The target is a DNA-binding transcriptional regulator of the ArsR family, from Actinomycetes.

Target sequence: MHVFEVLGDPVRRRILELLADGEQTSGDLTAVIRGEFGISQPAVSQHLRVLRENGFARVHPEGARRLYAVDEQGLREVDEWLEGFRRHAKWQPRTP

Starting nanobody, numbered sequentially along the chain: QVQLQESGGGLVQPGSSLRLSCAASGFIFKMYTMAWVRQAPGKGPEWVSSISAKSRRKWYATSVKGRFSISRDNPSKTLYLQMNSLRPEDSAVYYCARVSEFFPPGVTDYRGQGTQVTVSS

Backbone model:
């Protein structure tokens, strides 16, 4: 999935924001997202899977809980895309 | 129902200290960035300070940095603002607010009724 398709979804952006201050359990993330968006638990789980598979989130066990954290790989892809755009726009001007 | 109730305001002299509290209910407090916003008569709202869900990041408006300290107690669902070296320009209604976006000033989606702080000589 393209990085902008991943980040184009407001639920996935909100999950990443909830992770910005450190790790969160899957249970707490699910409860907040269900309350804010009114979507089902399987729908939240699917968003979490999309984030993991596209390099935006990682998960590890801690006792009986699963802890999610931001994975910066996906964010670096966005940074690289933006930086490439800025180089071409600044160094190769075109006239009509 | 998201509810936020501020307390601890009052009338004090310049140089005094006050501690504001905000009791939160109706949401998973520990998951949300929280903020203080103030509004003086005849002015628009002014962001004062924010604190991240786990207190790992704290932000302050330039006008209060070094004088105010934000904190939270997640088990008791309470947000605090310690205000030291108060000045007449700090006089305002102070609102506790829940932030819907992580980065300050952020978008607030709920705030309480406010608590009046008046600093006069």
């Amino acid at each position: 999935m393209h990085v902008f398709e991943v980040l184009g979804d407001p639920v996935r952006r909100r999950i990443l924001e909830l992770l910005a201050d450190g790790e969160q359990t899957s249970g707490d993330l699910t409860a907040v997202i269900r309350g804010e968006f009114g979507i089902s638990q399987p729908a939240v789980s699917q968003h979490l899977r999309v984030l993991r598979e596209n390099g935006f989130a990682r998960v590890h066990p801690e006792g009986a809980r699963r802890l999610y954290a931001v994975d910066e790989q996906g964010l670096r892809e966005v940074d690289e895309w933006l930086e490439g755009f800025r180089r071409h726009a600044k160094w190769q001007p075109r006239t009509p | 129902q998201v509810q936020l109730q501020e307390s601890g305001g009052g009338l004090v002299q310049p140089g005094s200290s006050l501690r504001l509290s905000c009791a939160a209910s109706g949401f998973i407090f520990k998951m949300y960035t929280m903020a203080w916003v103030r509004q003086a008569p005849g002015k628009g709202p002014e962001w004062v300070s924010s604190i991240s869900a786990k207190s790992r990041r704290k932000w302050y408006a330039t006008s209060v940095k070094g004088r105010f300290s934000i904190s939270r107690d997640n088990p008791s669902k309470t947000l605090y603002l310690q205000m030291n070296s108060l000045r007449p320009e700090d006089s305002a209604v102070y609102y506790c607010a829940r932030v819907s976006e992580f980065f300050p000033p952020g978008v607030t989606d709920y705030r309480g009724q406010g608590t009046q702080v008046t600093v006069s000589s």

All structures and effects on binding are a prediction model's informed guesses, not measurements.

The first design makes F102W in CDR3, where the binder's Phe102 rests against target Glu17 and Ala20. The variant is predicted to engage the target about as strongly as the reference, meaning the best design so far, here the starting nanobody. Tryptophan touches the same two residues, so the larger ring seems to add nothing. Phe102 stays.

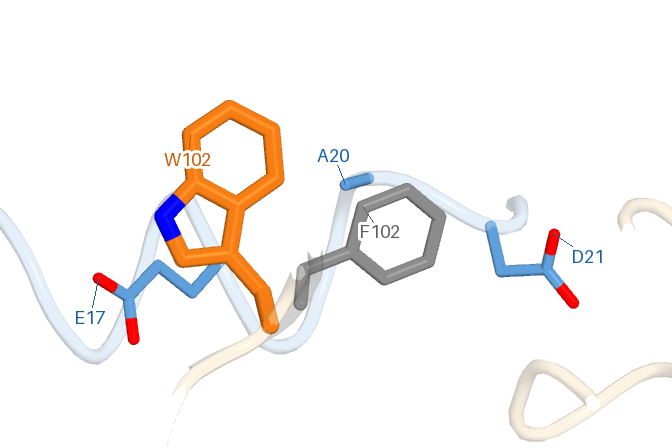
F102W beside target Glu17, Ala20 and Asp21, with the old side chain gray, the new one orange and the target's residues blue. In every panel, a dashed line is a polar contact in that particular model; the text follows the consensus of the predictions, so the two can differ.

Next, R56A and R57K come together in CDR2. Arg56 lies against target Asp21 and hydrogen-bonds to its backbone, while Arg57 only grazes target Ala20 and Asp21. The pair is predicted to leave the nanobody a poorer binder, and is dropped. Both new residues merely brush Asp21, and the hydrogen bond is gone, but either mutation could be responsible.

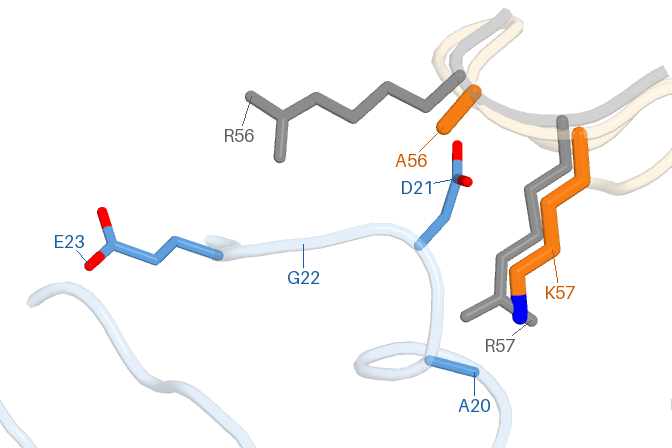
R56A and R57K with target Ala20, Asp21, Gly22 and Glu23.

R57Y changes only Arg57, with its light touch on target Ala20 and Asp21. The computed affinity comes out behind the reference, so arginine stays. Tyr57 settles against Asp21, but the binder's Arg56 loses its hydrogen bond to that residue's backbone. The ring may gain its contact by disturbing the surrounding loop.

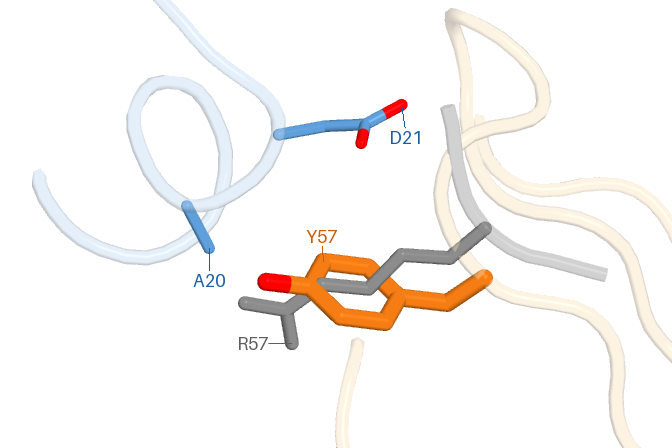
R57Y with target Ala20 and Asp21.

M31D alters CDR1, where Met31 nestles among target Gln24, Asp28, Leu29 and Val32. The variant is predicted to engage the target far less strongly than the reference, and is set aside. The model cannot place it on the target with confidence. Plausibly, aspartate both removes a long nonpolar side chain and brings a negative charge close to target Asp28.

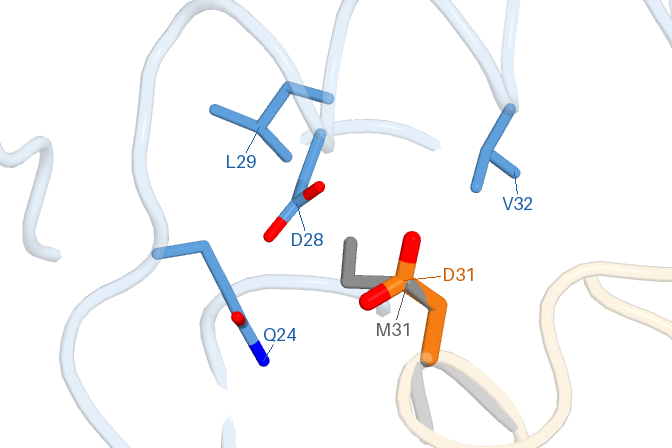
M31D laid onto the earlier design's pose, with target Gln24, Asp28, Leu29 and Val32.

In CDR3, E101S replaces a glutamate that only just reaches target Glu17. This mutation is predicted to make the nanobody a better binder, and the design becomes the reference. Ser101 makes only glancing contact with target Arg14 and Glu17, so the likely benefit is relief of repulsion between two carboxylates. Charge can matter even where there is little direct contact.

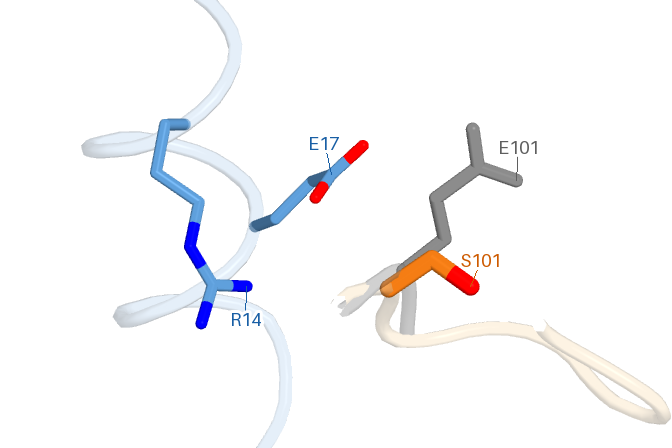
E101S with target Arg14 and Glu17.

S52Y puts an aromatic ring in place of Ser52, which sits against target Asp21 and hydrogen-bonds to it. The modelled affinity comes out far behind the reference, and serine is kept. Tyr52 touches Asp21 without the bond, and the binder's Ser55 forms one instead. Binder residues Lys54 and Arg56 lose, respectively, packing and a hydrogen bond with Asp21, while Ile28 leaves target Val32. The bulky ring apparently shifts both CDR2 and CDR1.

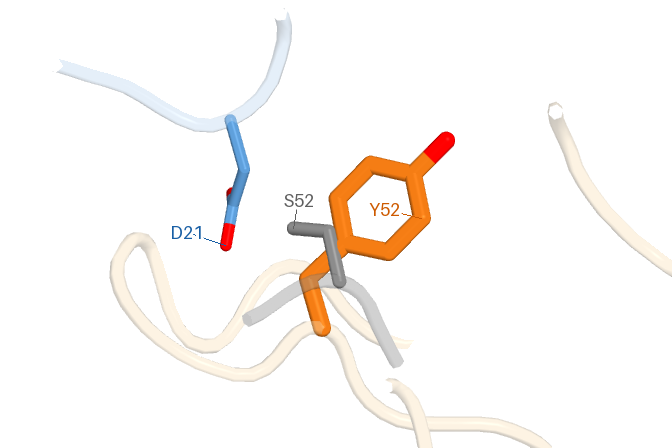
S52Y with target Asp21.

Another design combines M31L and S52R. In the reference, Met31 touches target Leu18, Gln24, Asp28, Leu29 and Val32, and Ser52 bonds to target Asp21. The variant is expected to engage the target far less strongly, and is dropped. No reliable bound arrangement emerges. Branched leucine may fit poorly, or arginine may be too large for the serine's place, but this design cannot separate the two.

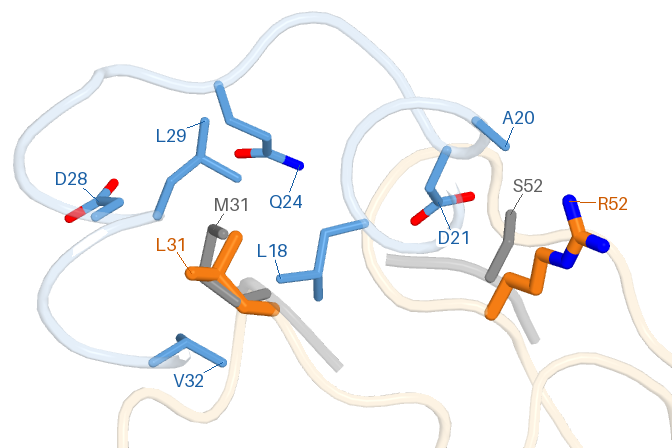
M31L and S52R with target Leu18, Ala20, Asp21, Gln24, Asp28, Leu29 and Val32.

S52W and F102W introduce two tryptophans, replacing the serine bonded to target Asp21 and the phenylalanine now lying on target Glu17, Ala20 and Asp21. They are predicted to leave the nanobody a poorer binder, and neither is kept. Trp52 contacts Ala20 and Asp21 without a hydrogen bond, and Trp102 retains only Glu17 and Ala20. The binder's Ile28, Lys54 and Arg56 lose the same contacts as with S52Y, although Lys54 gains packing on target Glu23 and Ser55 again bonds to Asp21. The repeated pattern suggests crowding at position 52.

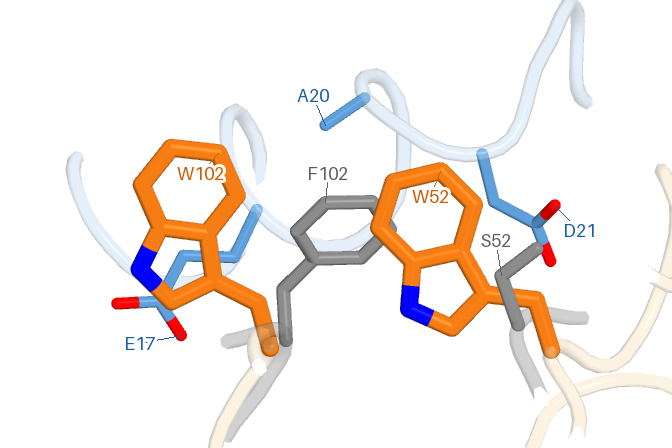
S52W and F102W with target Glu17, Ala20 and Asp21.

P104Y changes a CDR3 proline that has no lasting contact with the target. The predicted affinity comes out far ahead, making this design the reference. Tyr104 has no lasting contact either, but the binder's Ser101 now hydrogen-bonds to target Glu17, and its Phe103 packs against the same residue. Proline restricts the backbone, so replacing it may let the loop present these neighbors better.

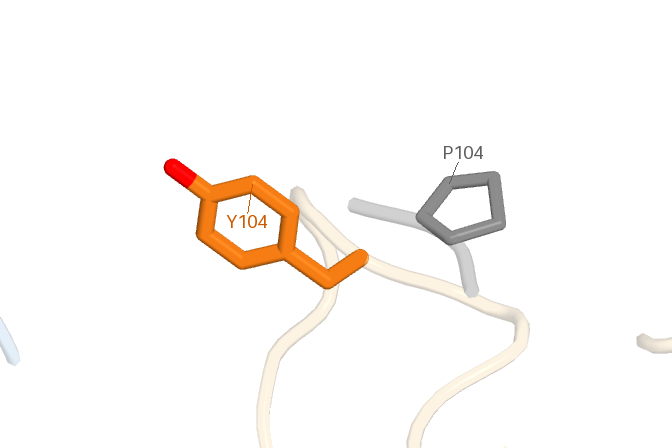
P104Y, with no target residue near enough to be drawn.

I28L swaps one isomer for another in CDR1, where Ile28 leans on target Ala31 and Val32. The variant is predicted to engage the target about as strongly as the reference, which keeps Ile28. Leu28 holds on to Val32 and trades Ala31 for target Asp28, suggesting that either aliphatic shape serves here.

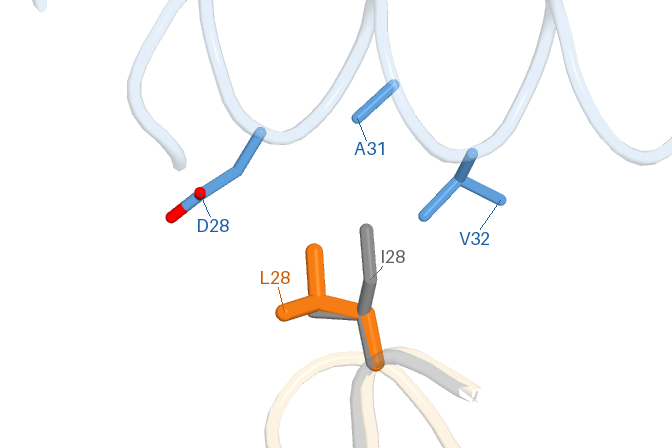
I28L with target Asp28, Ala31 and Val32.

Y32P is then paired with S52Y. The binder's Tyr32 lies against target Val32 and Glu36 and hydrogen-bonds to the latter, while Ser52 bonds to target Asp21. The mutations are predicted to leave a far poorer binder, and are discarded. The model finds no trustworthy placement. S52Y was already costly alone, and proline, which removes the ring and hydroxyl, may add to the damage.

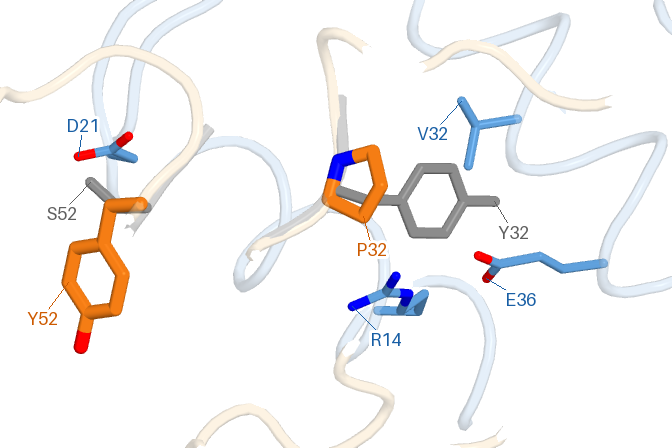
Y32P and S52Y with target Arg14, Asp21, Val32 and Glu36.

A53K places a long, positive side chain at Ala53, whose backbone hydrogen-bonds to target Asp21. The computed affinity comes out far behind the reference, and lysine is not kept. Lys53 does form a salt bridge with Asp21 and a hydrogen bond to the backbone of target Leu18. However, the binder's Ser52 loses its hold on Asp21, and Met31 leaves target Leu29. Making room for the salt bridge seems to cost more than it returns.

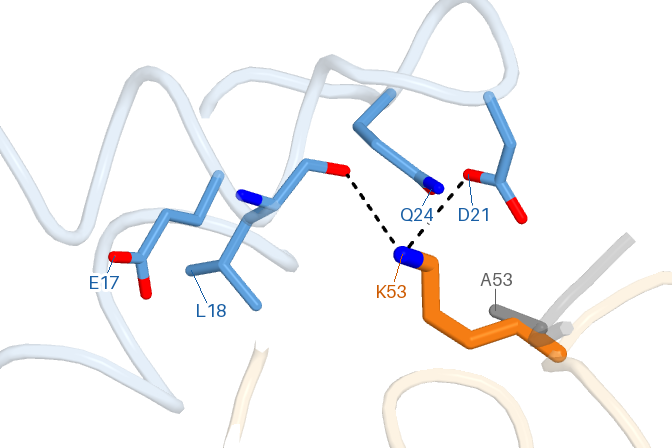
A53K with target Glu17, Leu18, Asp21 and Gln24.

A53G and F102I change that same backbone-bonded alanine along with Phe102, which in this reference rests on target Ala20 and Asp21. Together they are predicted to make a better binder, and both enter the reference. Gly53 keeps the backbone bond, and Ile102 touches target Glu17 and Asp21. The binder's Arg57 gains a hydrogen bond to the backbone of Ala20, and Phe103 gains packing there, while Met31 and Arg56 each lose some packing. Smaller side chains may let the loops settle around Ala20, though neither mutation can be credited alone.

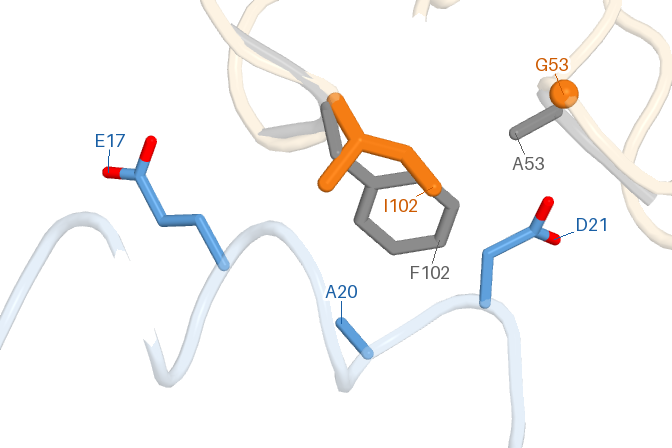
A53G and F102I with target Glu17, Ala20 and Asp21.

R56V replaces the arginine that hydrogen-bonds to the backbone of target Asp21. The variant is expected to engage the target about as strongly as the reference, so Arg56 remains. Val56 hardly reaches Asp21, which implies that the bond is dispensable in this setting, perhaps because the binder's Arg57 now holds the target backbone next door.

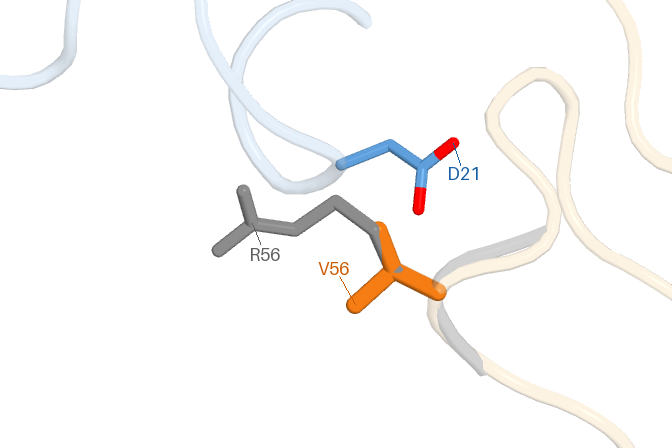
R56V with target Asp21.

F103M and P105V both fall in CDR3, where Phe103 covers target Glu17 and Ala20 and Pro105 makes no persistent contact. The modelled affinity comes out far behind, and the reference is unchanged. Met103 keeps only Glu17, Val105 finds no steady partner, and the binder's Ile102 loses target Asp21, although Met31 regains target Leu29. The flat ring may be needed for packing, or this proline may support the loop's shape, or both.

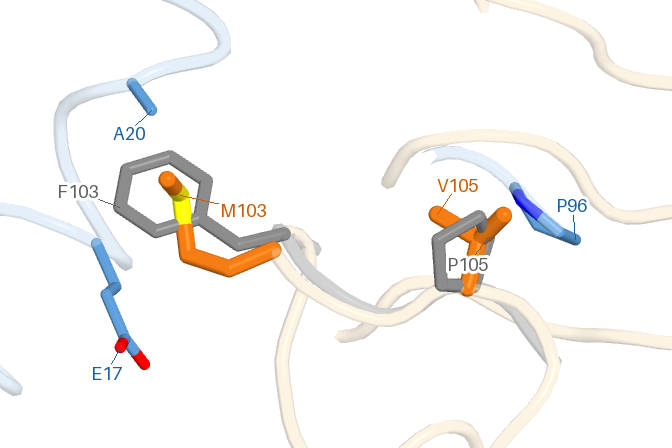
F103M and P105V with target Glu17, Ala20 and Pro96.

I28L returns alongside Y32N. The binder's Ile28 touches target Ala31 and Val32, and its Tyr32 rests on Val32 and bonds to target Glu36. The pair is predicted to leave a far poorer binder, and is dropped. Leu28 keeps Val32, but Asn32 gives up both of the tyrosine's partners and bonds to target Arg14, which loses its bond to the backbone of binder Ser100. Since I28L alone made little difference earlier, losing the tyrosine is the likelier cause.

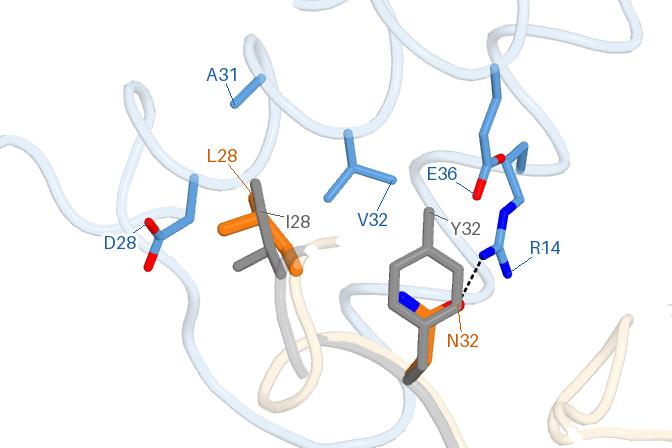
I28L and Y32N with target Arg14, Asp28, Ala31, Val32 and Glu36.

The best design overall carries A53G, E101S, F102I and P104Y. It is predicted to bind far better than the starting nanobody, with a confidently modelled interface.

Its sequence: QVQLQESGGGLVQPGSSLRLSCAASGFIFKMYTMAWVRQAPGKGPEWVSSISGKSRRKWYATSVKGRFSISRDNPSKTLYLQMNSLRPEDSAVYYCARVSSIFYPGVTDYRGQGTQVTVSS

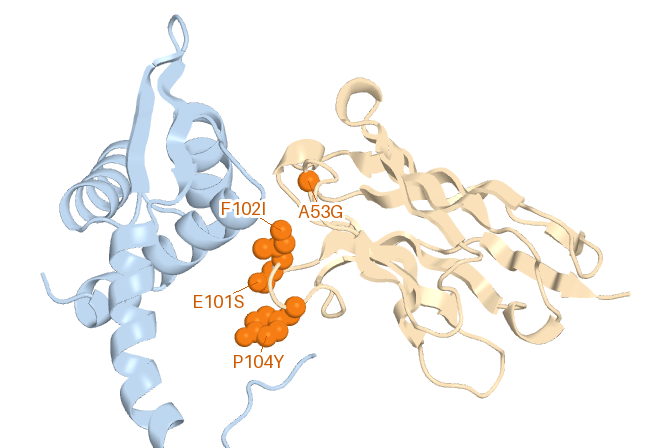
The whole final complex, with the target pale blue, the binder pale orange and the side chains that differ from the start as orange spheres.

For this largely acidic surface, the predictions favor close-fitting hydrogen bonds supported by nonpolar packing. In CDR2 they favor small residues, serine at 52 and glycine or alanine at 53, which join the backbone of Lys54 in bonding to target Asp21. Arginine is preferred at 57, whereas 56 can tolerate valine.

In CDR1, they favor methionine at 31 and tyrosine at 32, both against target Val32, with the tyrosine also bonding to target Glu36. Position 28 accepts isoleucine or leucine. The binder's Lys30 forms a salt bridge with target Asp28, though no mutation tests its worth.

In CDR3, they favor a small, neutral hydrogen-bonding residue at 101 facing target Glu17, hydrophobic residues at 102 and 103, probably with an aromatic ring at 103, and tyrosine over proline at 104, which seems to act through the loop's shape.

The predictions argue against acidic side chains at binder positions 31 and 101, against giving up Tyr32, and against bulk at 52 or 53, even when it brings a charge complementary to the target.